# Mutating a nanobody against a phage tail assembly chaperone

The target is the phage tail assembly chaperone protein (E, or 41 or 14) from Aureimonas phyllosphaerae.

Target sequence: MRIDFTRTLQSINGVPLALEVNEDGTVKTPATLGSVATTAVMAPRVVNGETQAASGPEALRALSLSLRIYEATEPLEITAEDVVYLKERIAEHWTLPIVVGRAWQMLEGA

Starting nanobody, numbered sequentially along its chain: QVQLVESGGGLVQPGRSLRLSCAASGYHIGGSLVAWYRQAPGKQRELVASIELAVYINYADSVKGRFTISRDNGKNTVYLQMNSLKPEDTAVYYCNVKKGDYWGQGTQVTVSS

Predicted starting complex, target first:
Amino acid sequence: MRIDFTRTLQSINGVPLALEVNEDGTVKTPATLGSVATTAVMAPRVVNGETQAASGPEALRALSLSLRIYEATEPLEITAEDVVYLKERIAEHWTLPIVVGRAWQMLEGA
Amino acid sequence: QVQLVESGGGLVQPGRSLRLSCAASGYHIGGSLVAWYRQAPGKQRELVASIELAVYINYADSVKGRFTISRDNGKNTVYLQMNSLKPEDTAVYYCNVKKGDYWGQGTQVTVSS
Repeated sequence: MRIDFTRTLQSINGVPLALEVNEDGTVKTPATLGSVATTAVMAPRVVNGETQAASGPEALRALSLSLRIYEATEPLEITAEDVVYLKERIAEHWTLPIVVGRAWQMLEGA
Repeated sequence: QVQLVESGGGLVQPGRSLRLSCAASGYHIGGSLVAWYRQAPGKQRELVASIELAVYINYADSVKGRFTISRDNGKNTVYLQMNSLKPEDTAVYYCNVKKGDYWGQGTQVTVSS
């Protein structure tokens, strides 16, 4: 499945969500699928309020996937298993429905 | 291995300003939900401000219009600009990353004549 991780996440009315704003309030750095995905998978995993130690294989998976996403300038081929993994980590990490919903839409091919 | 370090506290006179910093290591903050809390002696810890992404921000009523939370993506740091400080702002200020419930050691802010 080919996923474009450079796509910007947008509000309901189509304005890019901002990771950073300028002093005048305009968007300086938009939030992208890549930025929200890599932030989520590289964060410590928390289940029921408890931080989980990553196994070596899980840490390698998260790092390898993050590096591929970070470096991608074109749509990236990822497995169905990795799509499920990204969706799970994004939903665990982010609290805003607009972030999780937009990221899930993009990971589902919309 | 996640470490949050607050800095920028100190003793200041009423009406002055301070800027607190929360720098993270072992954790890439990005746009993640970060909050400032404070705790005065003998009182419960209270939320001061929170930020997710750049603009999803909440403030306690007692600090609205005087305090501004912001983030710097390149420095992995969240700030609290505290203007028009009052004696009732005297507290230890703590940075918190909501997911994982990580806390810094705190930085003392004292507003006194």

All structures and binding outcomes here are computational predictions, and none has been measured.

## 1. His28Pro

The CDR1 mutant His28Pro scores level with the baseline, here the starting nanobody, and is not kept. Histidine only grazes the target's Thr39, whereas proline rests against both Thr39 and Ala43. The binder's Tyr27 also gains contact with target His93, but its Tyr102 leaves target Pro44, so the gains and loss may cancel.

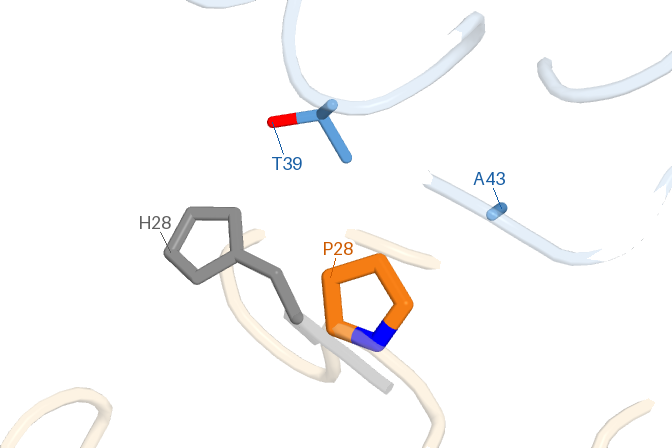
His28Pro beside target Thr39 and Ala43, with the old side chain gray, the new one orange and target residues blue. These views use one predicted model apiece and draw its polar contacts as dashes; the description keeps to bonds found in a majority of the models.

## 2. Val55Thr

With Val55Thr in CDR2, computed binding goes up, and this mutant becomes the baseline. Valine lies against the target's Val21, which threonine only brushes, so the contacts do not explain the gain. Threonine keeps valine's branched shape but swaps a methyl for a hydroxyl, which might suit a partly exposed position.

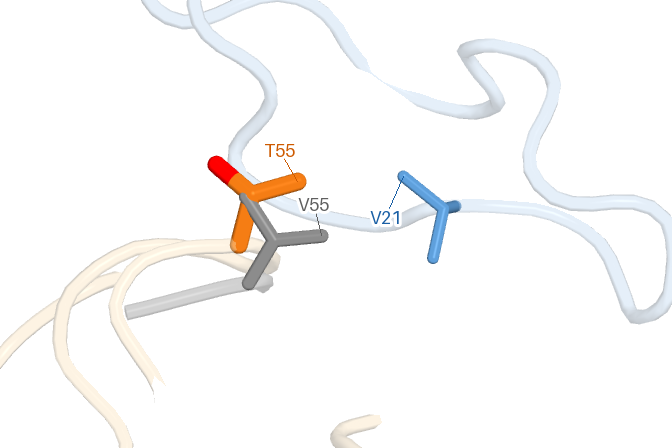
Val55Thr next to target Val21.

## 3. Glu52Met

Glu52Met, also in CDR2, is strongly disfavored by the calculation and is dropped. Glutamate lies along the target's Trp94, Thr95 and Leu96 and hydrogen bonds to both the backbone and side chain of Thr95. With methionine, the binder cannot be placed reliably. Methionine has similar reach but no carboxylate, suggesting that those bonds help anchor the loop.

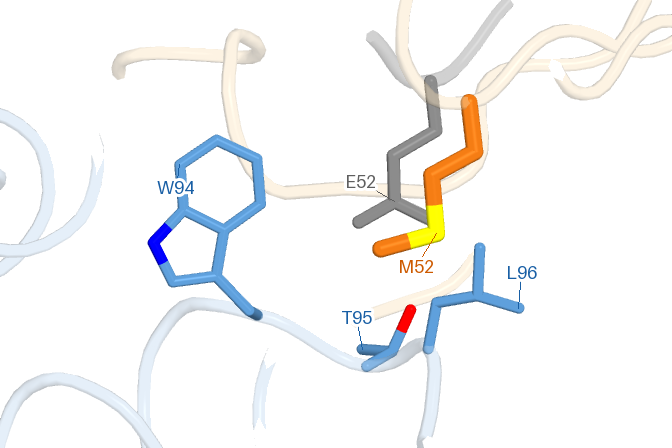
Glu52Met with target Trp94, Thr95 and Leu96.

## 4. Tyr27Leu

The CDR1 mutation Tyr27Leu scores far below the baseline, so tyrosine stays. Its ring sits against the target's Ala43 and Pro44, while the leucine mutant yields no dependable model of the complex. Flat aromatic rings pair well with proline, and a branched aliphatic side chain may be a poor substitute despite being hydrophobic.

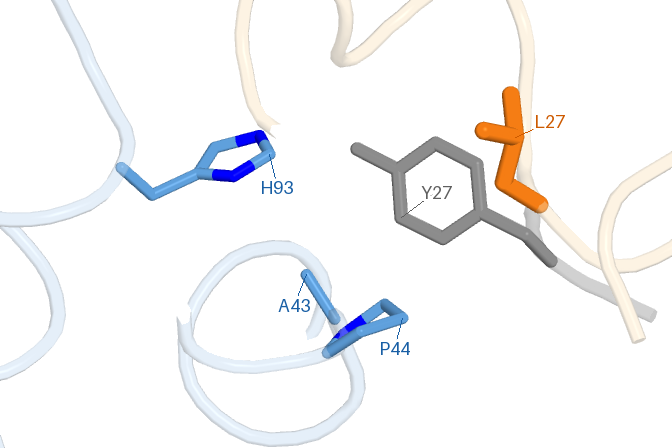
Tyr27Leu near target Ala43, Pro44 and His93.

## 5. Lys98Leu

The calculation favors Lys98Leu in CDR3, and it joins Thr55 in the baseline. Lysine has no consistent partner on the target, but leucine settles against Pro44. The binder's Val2 also reaches Pro44, while its Asp101 hydrogen bonds to target Thr51 and its Tyr102 leans on that same threonine. A compact nonpolar side chain plausibly helps this part of the nanobody seat against the target loop.

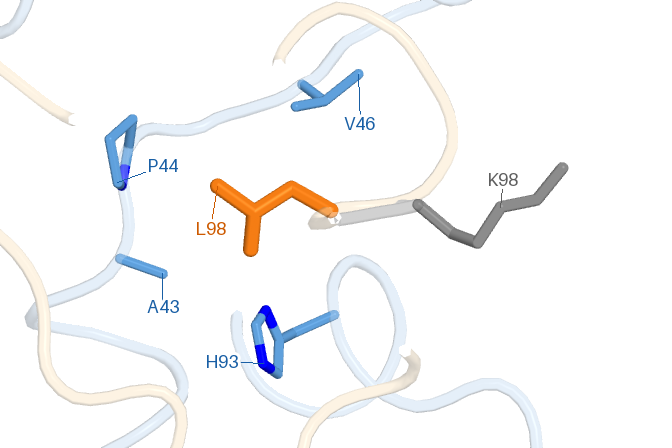
Lys98Leu, with the old binder overlaid on the new pose, among target Ala43, Pro44, Val46 and His93.

## 6. Leu33Gly

Computed binding falls sharply with Leu33Gly in CDR1, and the mutation is discarded. Leucine makes only glancing contact with the target's Thr95, yet without it the predicted arrangement becomes uncertain. So little contact hardly accounts for the loss. Leucine may support the binder's own loops, whereas glycine removes that bulk and loosens the backbone.

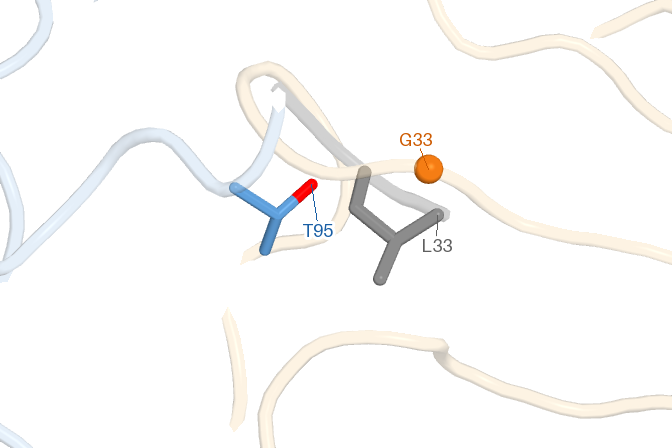
Leu33Gly beside target Thr95.

## 7. Asp101Ile

Asp101Ile in CDR3 scores above the baseline and is carried forward with Thr55 and Leu98. Aspartate hydrogen bonds to the backbone and side chain of the target's Thr51. Isoleucine gives up those bonds and lies against Val46 and Gly49 instead. The gain could come from this nonpolar contact or from removing a charge, which is costly to strip of water and sits near the target's acidic Glu50.

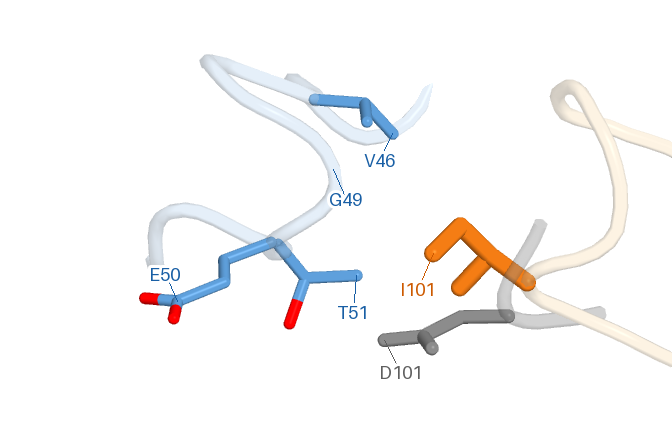
Asp101Ile with target Val46, Gly49, Glu50 and Thr51.

## 8. Leu98Lys

Restoring lysine in CDR3 with Leu98Lys leaves computed binding about unchanged, and leucine is retained. Leucine now contacts the target's Pro44 and Val46. Lysine keeps the Val46 contact and hydrogen bonds to His93 and the Pro44 backbone. Meanwhile, binder Tyr27 loses target Ala43, and binder Lys99 loses its bond to the target's Glu92 backbone.

Lysine fares worse than leucine in mutant 5, but there position 101 is aspartate. The value of a side chain evidently can depend on its neighbors.

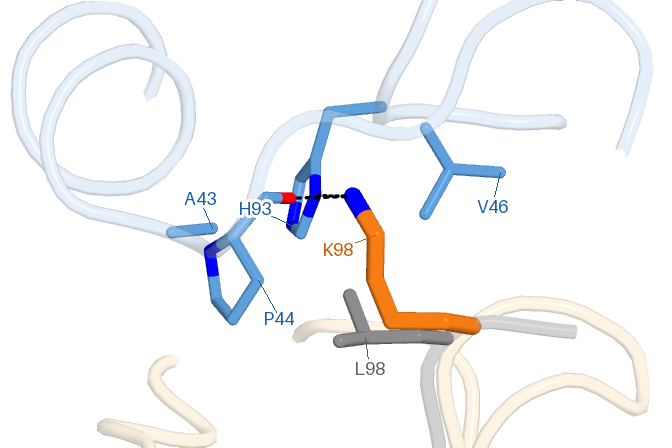
Leu98Lys among target Ala43, Pro44, Val46 and His93.

## 9. Leu98Tyr

Leu98Tyr scores below the baseline and is set aside. Tyrosine keeps leucine's contact with the target's Pro44 but trades Val46 for Ala43 and His93, while the binder's Tyr27 loses His93. The new ring may be competing for a surface that Tyr27 already covers, leaving Val46 without this partner.

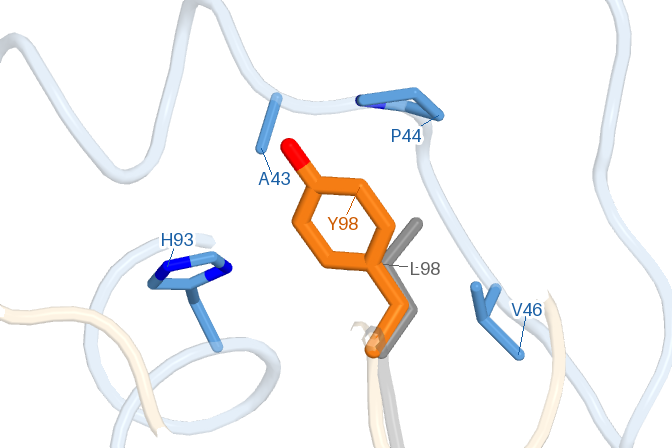
Leu98Tyr with target Ala43, Pro44, Val46 and His93.

## 10. Tyr56Ala

For Tyr56Ala in CDR2, computed binding drops steeply, so the baseline stands. Tyrosine spans the target's Leu17 and Leu96, but alanine only skims Leu96. Binder Tyr27 also loses target Ala43 and His93, and binder Ala54 loses target Ala18. A new backbone hydrogen bond from framework Asn73 to target Glu20 does not compensate. A methyl group is probably too small to cover this hydrophobic patch.

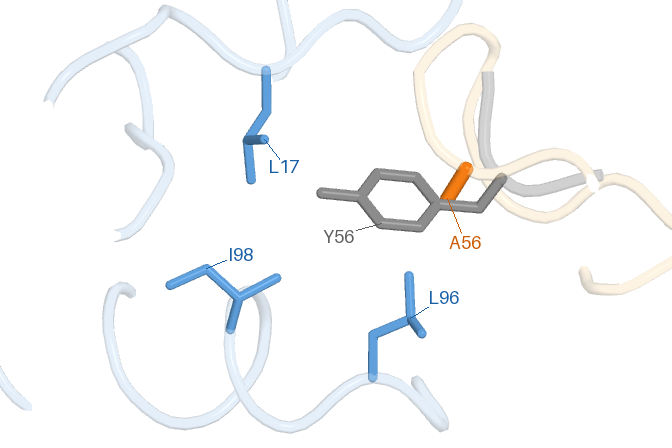
Tyr56Ala near target Leu17, Leu96 and Ile98.

## 11. Leu53Val

The calculation heavily disfavors Leu53Val in CDR2, and it is not adopted. Leucine nestles among the target's Leu17, Trp94, Leu96 and Val99, of which valine reaches only Val99.

The surrounding contacts shift too. Binder Tyr27 and Ser32 lose target His93, and binder Ala54 loses target Ala18. In exchange, the binder's Gly31 backbone bonds to His93, its Glu52 bonds to the Leu96 backbone and its Thr55 meets Leu17. Valine is shorter and branches next to the backbone, so it likely cannot sit in the pocket as leucine does.

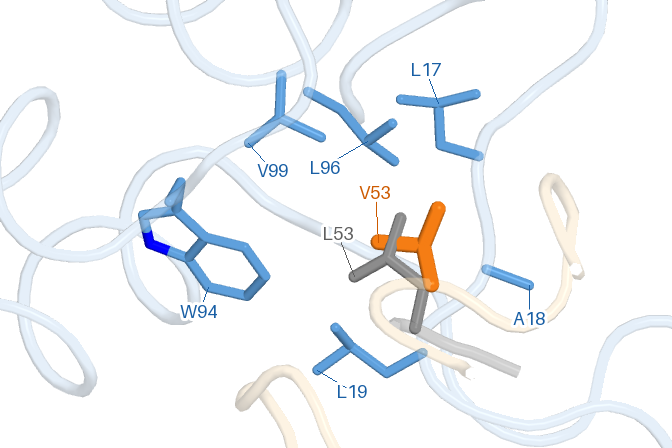
Leu53Val among target Leu17, Ala18, Leu19, Trp94, Leu96 and Val99.

## 12. Leu98Asp

Back in CDR3, Leu98Asp scores far below the baseline and is rejected. Where leucine presses against the target's Pro44 and Val46, aspartate makes only faint contact with them and with His93. Binder Lys99 gains a hydrogen bond to the His93 backbone, but binder Tyr27 loses that histidine. Unlike lysine, aspartate has no long hydrocarbon stem to lay against Val46, and its charge probably ends up poorly accommodated beside a nonpolar surface.

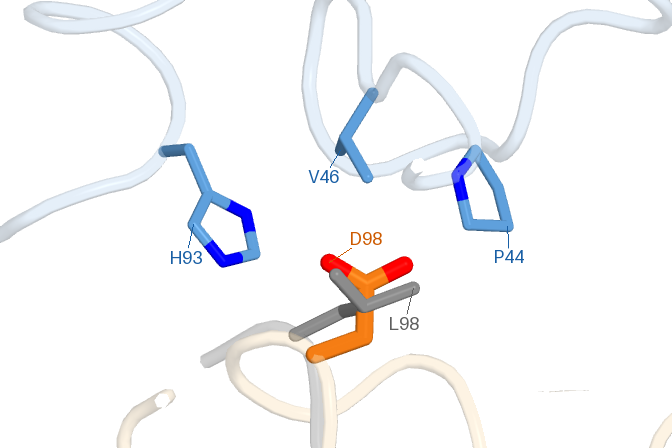
Leu98Asp beside target Pro44, Val46 and His93.

## 13. Leu53Ile

Leu53Ile sends computed binding far down, and leucine remains in CDR2. Isoleucine keeps the contacts with the target's Leu17, Trp94, Leu96 and Val99 and even adds Leu19, so an empty pocket is not the explanation.

As with valine, binder Tyr27 and Ser32 lose target His93 while the Gly31 backbone bonds to it, and binder Thr55 meets target Leu17. Binder Ala54 loses contact with target Ala18 and forms a backbone hydrogen bond with Leu19. Isoleucine and valine both branch at the beta carbon, which suggests that this shape pushes the loops into a less favorable arrangement.

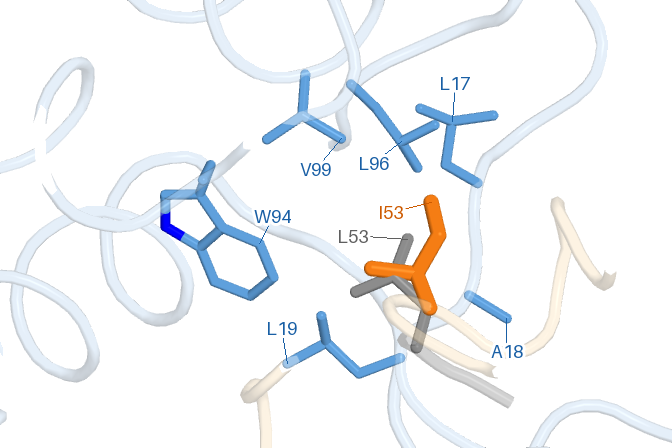
Leu53Ile with target Leu17, Ala18, Leu19, Trp94, Leu96 and Val99.

## 14. Ile101Ser

Ile101Ser in CDR3 scores on a par with the baseline, which keeps isoleucine. Serine holds on to the target's Val46 and contacts Glu50 in place of Gly49. Binder Lys99 gains contact with target His93 and a bond to the Trp94 backbone, while binder Tyr27 loses His93 and binder Tyr102 loses Pro44. Since a small polar residue does about as well as isoleucine, the gain in mutant 7 may owe more to removing aspartate than to adding hydrophobic bulk.

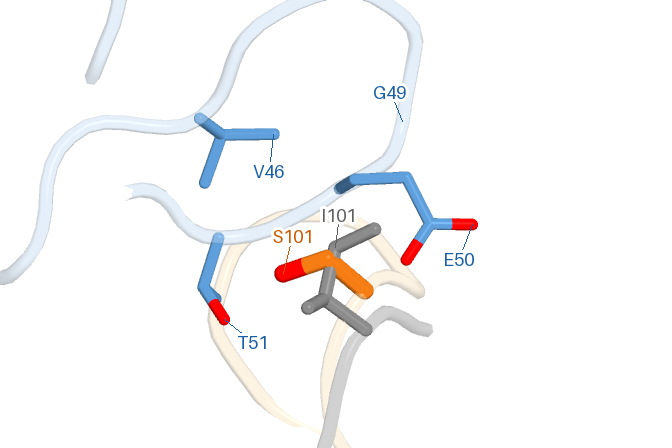
Ile101Ser near target Val46, Gly49, Glu50 and Thr51.

## 15. Ser32Gly

The calculation is essentially indifferent to Ser32Gly in CDR1, and serine stays. Serine hydrogen bonds to the target's His93, whereas glycine just grazes His93 and Trp94. That bond appears to contribute little, perhaps because water can satisfy the same groups.

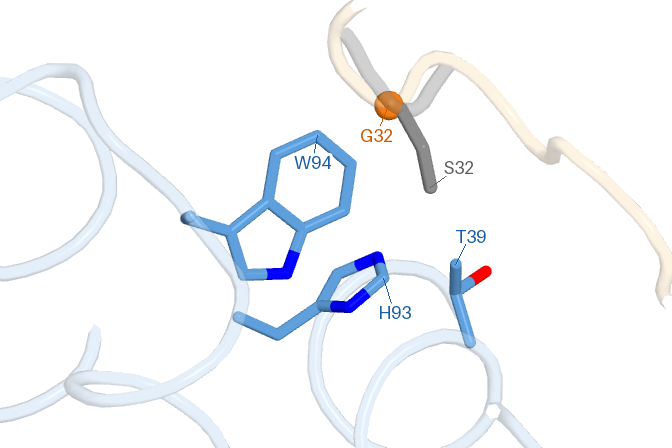
Ser32Gly with target Thr39, His93 and Trp94.

## 16. Glu52Ile

With Glu52Ile in CDR2, computed binding goes down by a wide margin, so glutamate is kept. Isoleucine still contacts the target's Trp94 and Leu96 but loses Thr95 and the hydrogen bonds to it. Binder Ala54 gains target Leu19, but the binder's Leu53, Lys99 and Tyr102 lose target Leu96, the Glu92 backbone and Pro44, respectively. Together with the methionine result, this points to a need for polar pairing with Thr95, despite its hydrophobic neighbors.

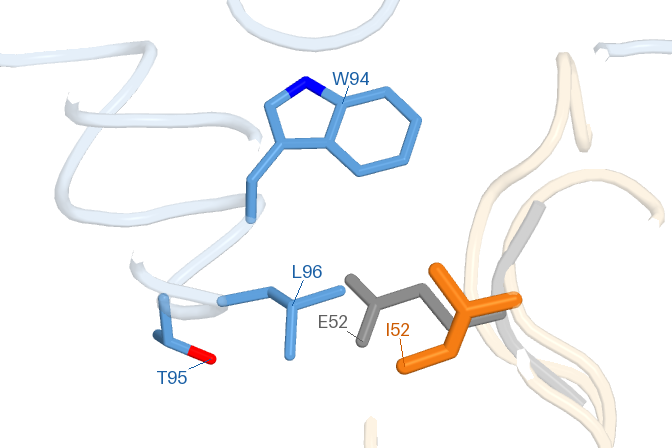
Glu52Ile beside target Trp94, Thr95 and Leu96.

## 17. Tyr102Phe

Computed binding holds roughly steady for Tyr102Phe in CDR3, and the baseline is unchanged. Tyrosine contacts the target's Pro44 and Thr51, and phenylalanine retains only Thr51. Neither the hydroxyl nor this residue's contact with Pro44 seems essential, possibly because other binder residues also cover that proline.

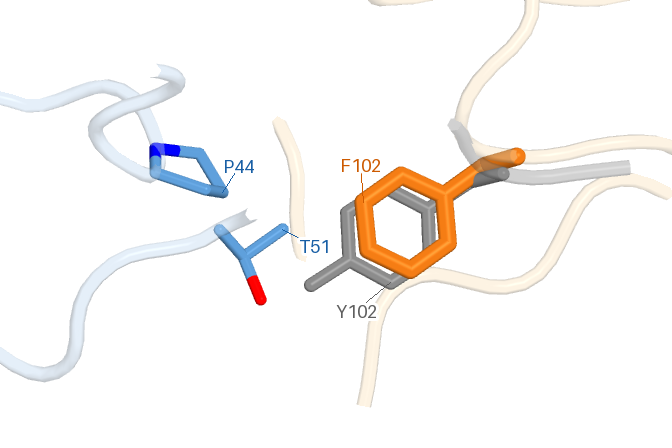
Tyr102Phe with target Pro44 and Thr51.

## 18. Tyr27Asn

Tyr27Asn in CDR1 is disfavored by the calculation and is not kept. In this baseline, tyrosine bridges the target's Ala43, Pro44 and His93, while asparagine lies only loosely near Met42, Ala43 and Pro44. Neither this small amide nor leucine replaces tyrosine, which suggests that the broad ring is what suits the site.

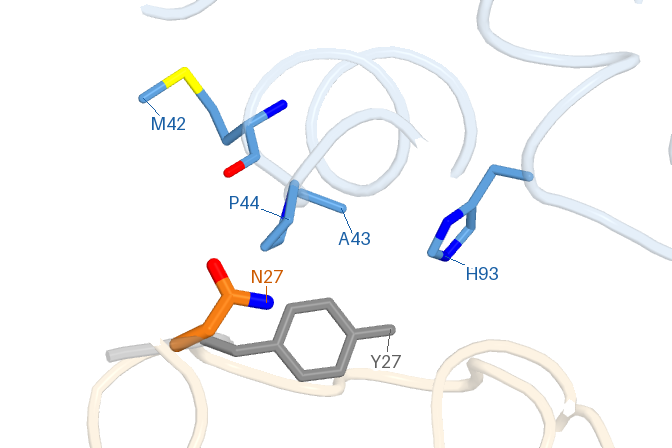
Tyr27Asn near target Met42, Ala43, Pro44 and His93.

## The resulting nanobody

The best design is mutant 7, which combines Val55Thr, Lys98Leu and Asp101Ile. It scores far above the starting nanobody, and its interface is predicted with confidence.

Final sequence: QVQLVESGGGLVQPGRSLRLSCAASGYHIGGSLVAWYRQAPGKQRELVASIELATYINYADSVKGRFTISRDNGKNTVYLQMNSLKPEDTAVYYCNVLKGIYWGQGTQVTVSS

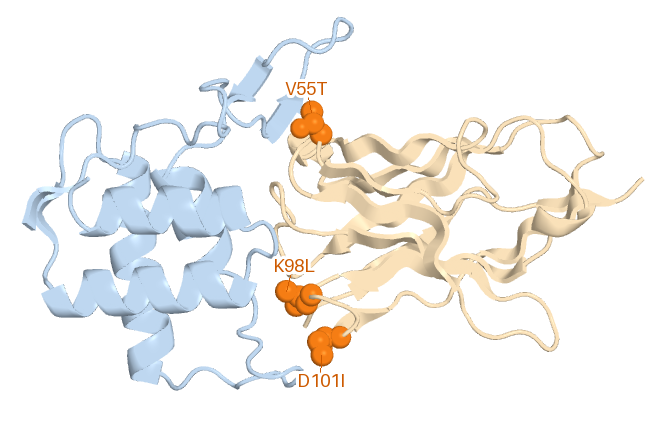
The whole final complex, with the target pale blue, the binder pale orange and the side chains that differ from the start shown as orange spheres.

## What the predictions favor against this target

The predictions favor a precisely shaped CDR2. Binder Leu53 fills the pocket formed by target Leu17, Trp94, Leu96 and Val99, and the beta-branched valine and isoleucine both do poorly there. Position 56 favors tyrosine over alanine for covering Leu17 and Leu96. Position 52 favors glutamate, hydrogen bonded to target Thr95, over hydrophobic replacements. At 55, threonine is preferred to valine, for reasons the contacts leave open.

Around the target's Ala43, Pro44, Val46 and His93, the calculation prefers tyrosine at binder position 27 and a side chain that reaches Val46 at 98. Leucine serves at 98, as does lysine alongside Ile101, but tyrosine and especially aspartate are best avoided. Position 101 favors an uncharged residue, isoleucine or serine, over aspartate.

Binder Leu33 should not be reduced to glycine, light as its target contact is. There appears to be more freedom at positions 28, 32 and 102, where proline, glycine and phenylalanine, respectively, leave predicted binding much the same.